The target was the HARP domain of rat SWI/SNF-related matrix-associated actin-dependent regulator of chromatin subfamily A-like protein 1.

Target sequence: KASCLRGMCLRTGDRFRVKIGYNKELIEVFKSLPSRRYDSFTKTWDFSMSDYRALMKAVERLSTVSLQPLE

Starting antibody Fv, with heavy (HC) and light (LC) chains each numbered sequentially: VH: QVQLVQSGAEVKKPGSSVKVSCKASGGTLYTYVVHWVRQAPGQGLEWMGEINREMDYDDYNQRFKGRVTITADESTSTAYMELSSLRSEDTAVYYCARTSSLPRDELQLIWGQGTLVTVSS VL: DIVMTQTPLSLSVTPGQPASISCRSSQSLLGPDDEYLLHWYLQKPGQSPQLLIYEASNRFSGVPDRFSGSGSGTDFTLKISRVEAEDVGVYYCMQFVEIPYTFGQGTKLEIK

In silico complex, binder last:
Amino acid sequence: KASCLRGMCLRTGDRFRVKIGYNKELIEVFKSLPSRRYDSFTKTWDFSMSDYRALMKAVERLSTVSLQPLE
Amino acid sequence: QVQLVQSGAEVKKPGSSVKVSCKASGGTLYTYVVHWVRQAPGQGLEWMGEINREMDYDDYNQRFKGRVTITADESTSTAYMELSSLRSEDTAVYYCARTSSLPRDELQLIWGQGTLVTVSS
Amino acid sequence: DIVMTQTPLSLSVTPGQPASISCRSSQSLLGPDDEYLLHWYLQKPGQSPQLLIYEASNRFSGVPDRFSGSGSGTDFTLKISRVEAEDVGVYYCMQFVEIPYTFGQGTKLEIK
Repeated sequence: KASCLRGMCLRTGDRFRVKIGYNKELIEVFKSLPSRRYDSFTKTWDFSMSDYRALMKAVERLSTVSLQPLE
Repeated sequence: QVQLVQSGAEVKKPGSSVKVSCKASGGTLYTYVVHWVRQAPGQGLEWMGEINREMDYDDYNQRFKGRVTITADESTSTAYMELSSLRSEDTAVYYCARTSSLPRDELQLIWGQGTLVTVSS
Repeated sequence: DIVMTQTPLSLSVTPGQPASISCRSSQSLLGPDDEYLLHWYLQKPGQSPQLLIYEASNRFSGVPDRFSGSGSGTDFTLKISRVEAEDVGVYYCMQFVEIPYTFGQGTKLEIK
């Protein structure tokens, strides 16, 4: 069965949003980043671009998650 | 300011379908979530579903599964809710609501004026 | 589905007096960033619903500070410190934690 959660990043100005489904380990990564915001109305997370590299590196360590990087 | 303008009241026969429109006047729907909520006469609110074109998802209340279709036309800034196989218990006021997502804007929540759909034999 | 239960179902309040509305959910409303995904709406007579409080305790833009929300887990409260004539209508709590999103039955507030 598909066990790898796949997603992508969408940049908006000096922040980016992550389009991805629910994953508990991933949420803990998100919560560890200082610029995190969770939008309960759209069910999306976003971060400052200053956290982009840290987020992508942390996600790389998760065997259950794959994020398509920004261009 | 942005307003959500819904199509006018409709009277329908059981077994038919209705399609209610919701147009963003002075704005867009593409970067927002659009919800549909209904309210039967003298009753509470019931969430029907949502669409977000930018994030490419839609979700439905399973009690309407197979009868509700929510769509949006980016070129006209209009969302639609279609309810099929109408029954008398579908008589209600149908509302659309638009909410923004971060980081684009502060939280915004705008409701349409409501559309009365009456289903009677 | 998460069941939302409001008490009381109706309230009659003298202007200037406080009002309190309770909302209980059948399961925790804790969201993924540890916020409670419980919203309060007011529907004034003949109008569309309007958001008052989001995520249990945050006032929406333009909402007077006489409105406050509190609670956690499964138990939440909306308080109006001094009821005014413009506050009449039906108050709904709503969970926004999982689909289908669900509302309480509503609490009708009247001036006596």

All structures and outcomes here were predicted computationally, and none was tested by experiment.

The first variant carried tyrosine in place of HC Pro103, a CDR-H3 residue that lay against target Thr12, Arg15 and Arg17. Under this edit, the predicted interface became slightly stronger, and the variant became the parent, the design on which further edits were made. The tyrosine rested instead on target Arg37, Tyr38 and Asp39, while HC Leu102 moved from target Arg37 to Phe41. The larger ring probably reached surface that proline could not.

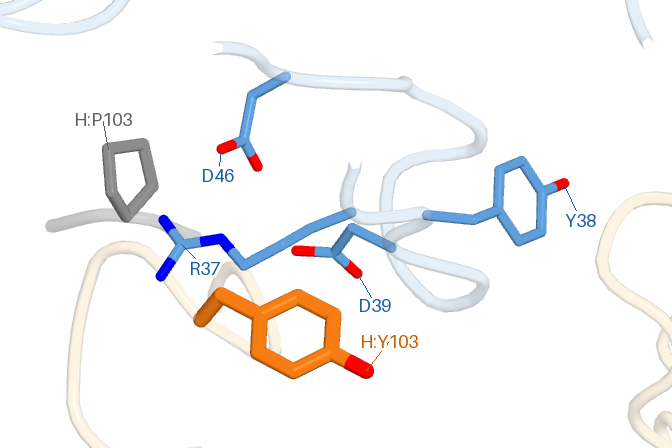
Tyrosine (orange) in place of HC Pro103 (gray), with target Arg37, Tyr38, Asp39 and Asp46 (blue) and the parent overlaid on the new pose. Only one of the repeated predictions is pictured each time, with dashes for its possible hydrogen bonds; the discussion ignores those that don't recur across predictions.

Next came methionine in place of LC Phe96, which in CDR-L3 contacted target Ser40, Phe41 and Lys43 and made a backbone hydrogen bond to that lysine. With methionine present, the binder was predicted to underperform the parent by a wide margin. The residue kept target Ser40 and Phe41 but lost Lys43, the pose shifted, and HC Glu54 lost its salt bridge to target Arg17. In this parent, the ring may have helped fix the binder's orientation.

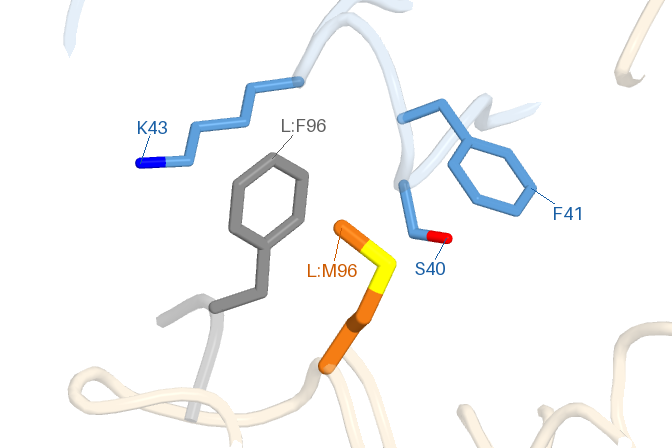
Methionine in place of LC Phe96, with target Ser40, Phe41 and Lys43.

The third variant combined phenylalanine in place of both HC Thr99 and HC Leu107, tyrosine in place of HC Leu102, and isoleucine in place of LC Pro32. The HC residues had all touched target Phe41, and the CDR-L1 proline lay against target Ile27, Tyr38 and Trp45. This sequence was predicted to bind far more loosely than the parent. No reliable pose emerged, so crowding of aromatic rings around target Phe41 remained only a possible explanation.

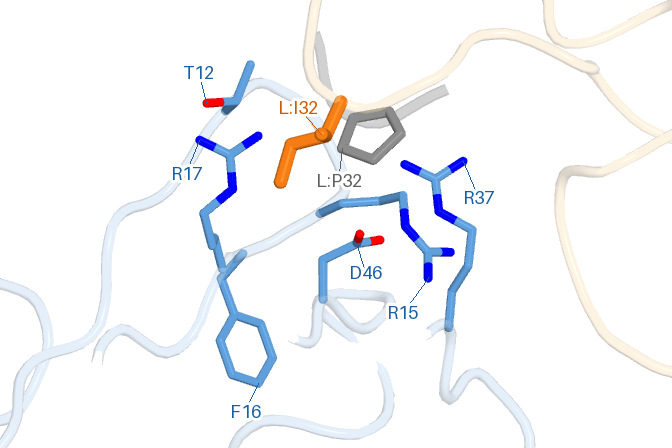
Isoleucine in place of LC Pro32, with target Thr12, Arg15, Phe16, Arg17, Arg37 and Asp46 and the parent overlaid on the new pose.

Methionine in place of LC Phe96 was then paired with glutamate in place of LC Asp33, which formed a salt bridge with target Arg36 and touched Tyr38 and Trp45. Under these edits, the modelled interface became far weaker than the parent's. The binder could not be placed with confidence. Since methionine alone had been costly in this parent, the result said little about glutamate.

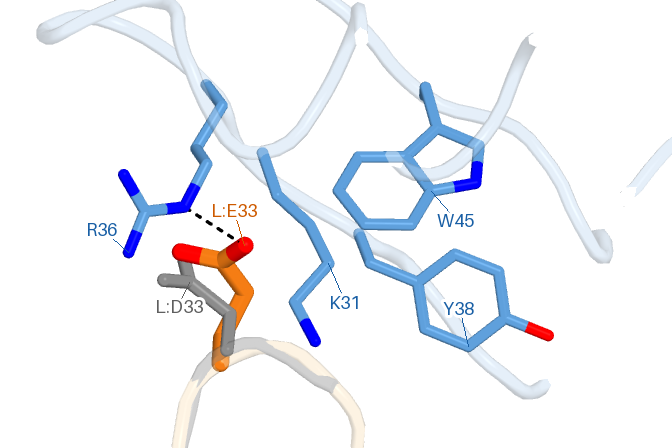
Glutamate in place of LC Asp33, with target Lys31, Arg36, Tyr38 and Trp45 and the parent overlaid on the new pose.

The fifth variant had arginine in place of HC Ser101, valine in place of HC Tyr103, phenylalanine in place of LC His39 and threonine in place of LC Glu55. On the target, the serine had hydrogen-bonded to Asp39 and the glutamate to Ser40, while the tyrosine covered Arg37 to Asp39 and the histidine met Phe41. With these edits, the binder was expected to underperform the parent. Arginine formed salt bridges with target Asp39 and Asp46 but approached the positive Arg17 and Arg37. Phenylalanine kept the histidine's contact, whereas valine and threonine only grazed the target. Repulsion and lost contacts may have outweighed the new bridges.

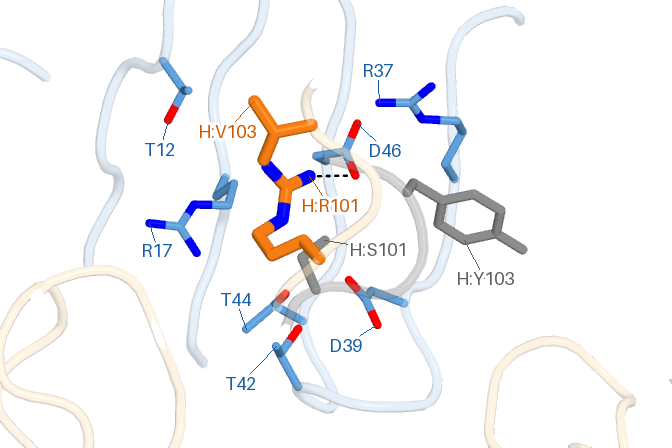
Arginine in place of HC Ser101 and valine in place of HC Tyr103, with target residues including Thr12, Arg17, Arg37, Asp39 and Asp46.

Another variant put isoleucine in place of HC Tyr103, beside target Arg37 to Asp39, and phenylalanine in place of LC Pro32, beside target Ile27, Tyr38 and Trp45. The sequence was computed to bind more loosely than the parent. It adopted a different pose, with isoleucine making no lasting contact and phenylalanine lying on target Phe41 and Thr42. Either edit could have unsettled the original arrangement.

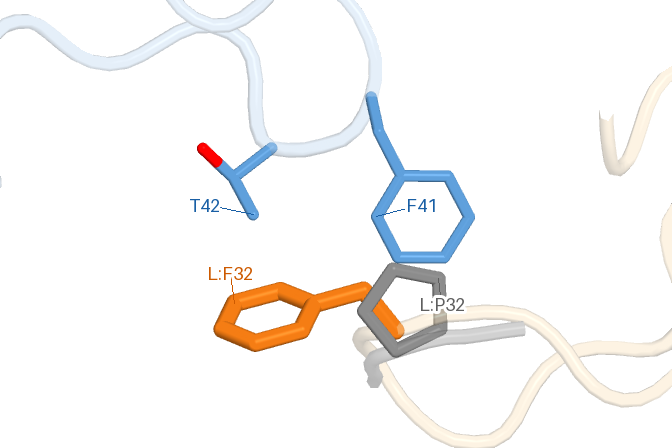
Phenylalanine in place of LC Pro32, with target Phe41 and Thr42 and the parent overlaid on the new pose.

The seventh variant carried threonine in place of LC Leu37, a CDR-L1 residue resting on target Ser40. Under this edit, the predicted interface became much weaker than the parent's. There was no dependable pose to explain why, although a shorter, polar side chain might have supported the target's Ser40 loop less well.

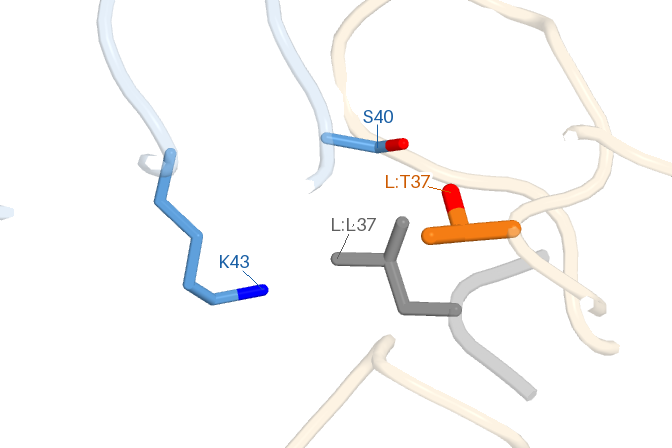
Threonine in place of LC Leu37, with target Ser40 and Lys43.

In CDR-H3, valine in place of HC Thr99 was combined with glycine in place of HC Ser100. The threonine had contacted target Phe41, and the serine only brushed Phe41 and Thr42. With both edits, the binder was predicted to outperform the parent, which it replaced. Local contacts persisted, but target Lys43 traded contacts with LC Phe96 and LC Tyr101 for salt bridges with HC Glu50 and HC Asp59. A nonpolar valine may have suited the target's phenyl ring, or glycine may have relaxed the loop.

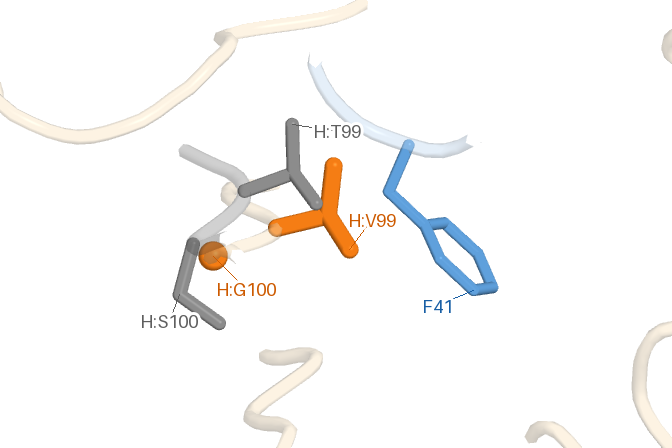
Valine in place of HC Thr99 and glycine in place of HC Ser100, with target Phe41.

The ninth variant had leucine in place of HC Ser101, the hydrogen-bond partner of target Asp39, and glutamate in place of LC Asp33, the salt-bridge partner of target Arg36. This sequence was predicted to bind about as tightly as the parent, which was retained. Leucine lay against target Asp39, and glutamate reproduced the aspartate's contacts. HC Asp105 gained a salt bridge to target Arg37 while those to Lys43 disappeared, so gains and losses possibly cancelled.

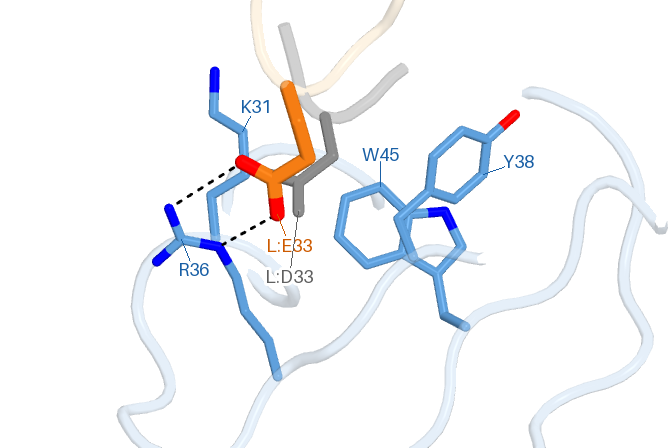
Glutamate in place of LC Asp33, with target Lys31, Arg36, Tyr38 and Trp45.

Glutamate in place of LC Asp33 next accompanied tyrosine in place of HC Ser101 and, in CDR-H2, leucine in place of HC Asn52 and aspartate in place of HC Tyr57. The asparagine had scarcely reached target Thr42, whereas HC Tyr57 hydrogen-bonded to that residue's backbone and touched target Lys43. Under the four edits, the computed interface became stronger, and all were carried forward. HC Asp57 formed a salt bridge with target Lys19, and HC Tyr101 covered target Asp39 and Phe41. The leucine remained peripheral, and the glutamate kept the existing contacts. The new charge pair and aromatic packing were plausible contributors, though neither was tested alone.

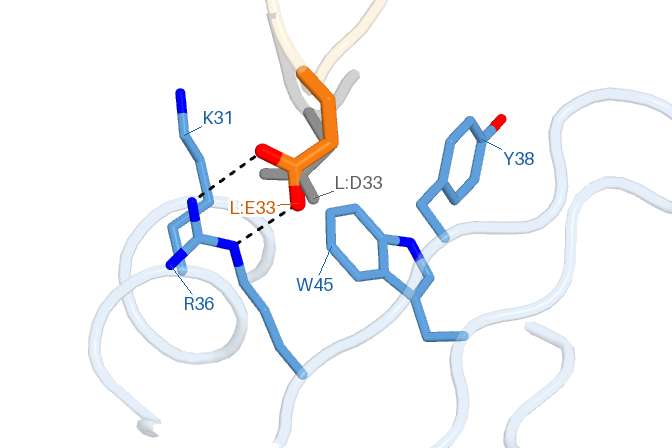
Glutamate in place of LC Asp33 in the four-edit variant, with target Lys31, Arg36, Tyr38 and Trp45.

The eleventh variant put histidine in place of LC Leu37, the neighbour of target Ser40. With histidine there, the binder roughly matched the parent in the predictions, and the edit was not kept. Histidine retained the serine contact and hydrogen-bonded to target Lys43, but LC Phe96 and LC Tyr101 lost their packing against that lysine. Taken with the threonine result, this suggested that the position needed sufficient bulk more than a strictly nonpolar group.

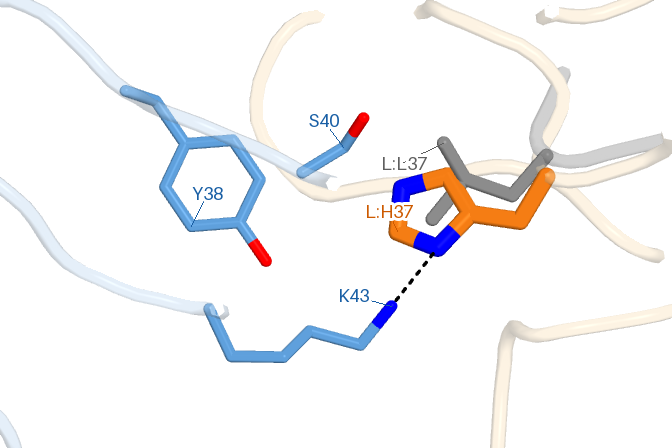
Histidine in place of LC Leu37, with target Tyr38, Ser40 and Lys43.

Methionine in place of LC Phe96 was then made in the current parent, where the ring still contacted target Ser40, Phe41 and Lys43. The sequence was predicted to bind slightly more tightly and became the parent. Methionine touched target Phe41 and this time kept the backbone hydrogen bond to Lys43. New backbone hydrogen bonds joined HC Thr31 to target Arg17 and HC Tyr101 to target Asp39. The intervening edits had perhaps secured the pose enough to accommodate a flexible side chain.

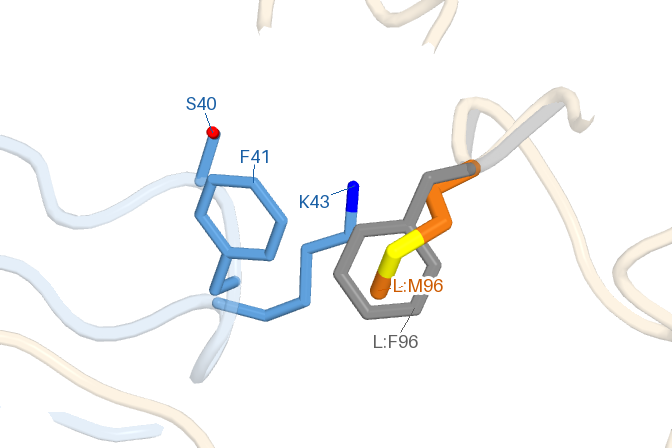
Methionine in place of LC Phe96 in the later parent, with target Ser40, Phe41 and Lys43.

The next variant carried alanine in place of HC Val33, which met target Thr42 from CDR-H1. Under this edit, the predicted interface became neither stronger nor weaker, and valine stayed. Alanine still reached the threonine, implying that valine's extra bulk added little.

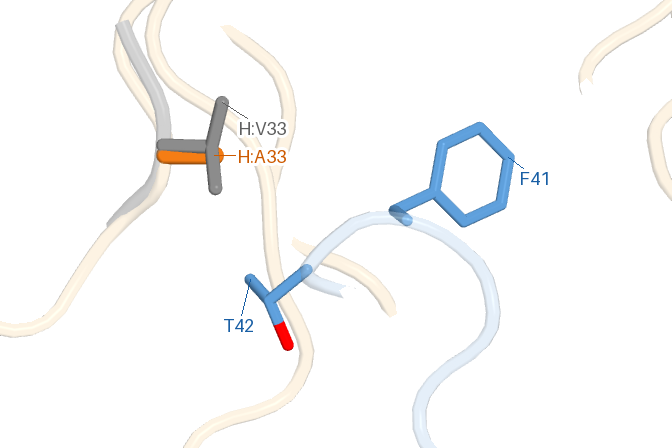
Alanine in place of HC Val33, with target Phe41 and Thr42.

In the same loop, serine was put in place of HC Thr31, which made a backbone hydrogen bond to target Arg17. With serine, the binder was expected to perform about as well as the parent, which was retained. The bond survived, presumably because it did not depend on threonine's methyl group.

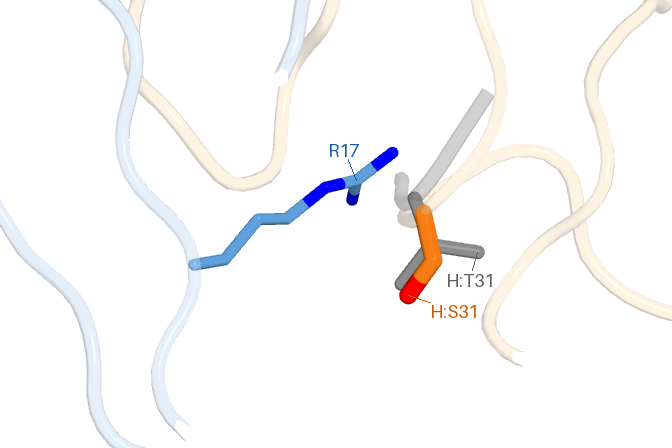
Serine in place of HC Thr31, with target Arg17.

A further variant had valine in place of HC Leu107, a CDR-H3 residue against target Phe41. This sequence was predicted to bind slightly more tightly than the parent, and the edit was kept. Valine preserved the contact, HC Leu102 gained a backbone hydrogen bond to target Asp39, and HC Tyr103 gained a hydrogen bond to target Thr12 and contact with Arg37. The smaller side chain may have let the loop settle closer.

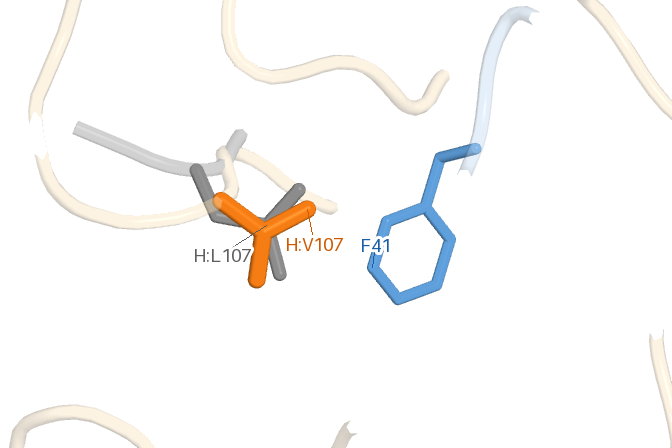
Valine in place of HC Leu107, with target Phe41.

That variant was the best of the series, ranking far above the start with a confidently predicted interface. Its sequence was: VH: QVQLVQSGAEVKKPGSSVKVSCKASGGTLYTYVVHWVRQAPGQGLEWMGEILREMDDDDYNQRFKGRVTITADESTSTAYMELSSLRSEDTAVYYCARVGYLYRDEVQLIWGQGTLVTVSS VL: DIVMTQTPLSLSVTPGQPASISCRSSQSLLGPEDEYLLHWYLQKPGQSPQLLIYEASNRFSGVPDRFSGSGSGTDFTLKISRVEAEDVGVYYCMQMVEIPYTFGQGTKLEIK

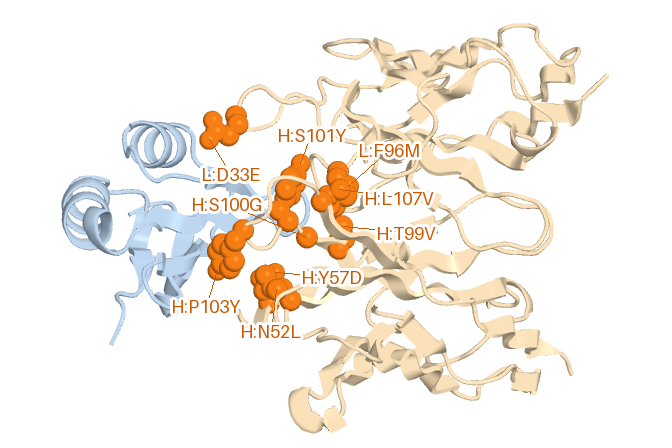
The final complex, with the target pale blue, the binder pale orange and side chains that differ from the start as orange spheres.

Overall, the predictions favored enclosing target Phe41 with compact nonpolar residues at HC 99 and 107, alongside HC Tyr101, LC His39, LC Tyr54 and LC Met96. The methionine helped only in the later parent. Tyrosines at HC 101 and 103 suited the surface around target Asp39 and Arg37, while target Ser40 was best served by leucine or histidine at LC 37. Acidic side chains complemented the target's basic residues: HC Glu54 paired with Arg17, HC Asp57 with Lys19, LC Glu33 with Arg36 and LC Asp34 with Lys31. Nonpolar packing came from HC Met55 around target Leu10 and from LC Pro32 on target Ile27, Tyr38 and Trp45.

The predictions disfavored threonine at LC 37. Less certainly, because the edits came in groups, they also argued against crowding several new rings around target Phe41, enlarging LC Pro32, replacing HC Tyr103 with a branched aliphatic residue, and placing a positive charge at HC 101 near the target's arginines.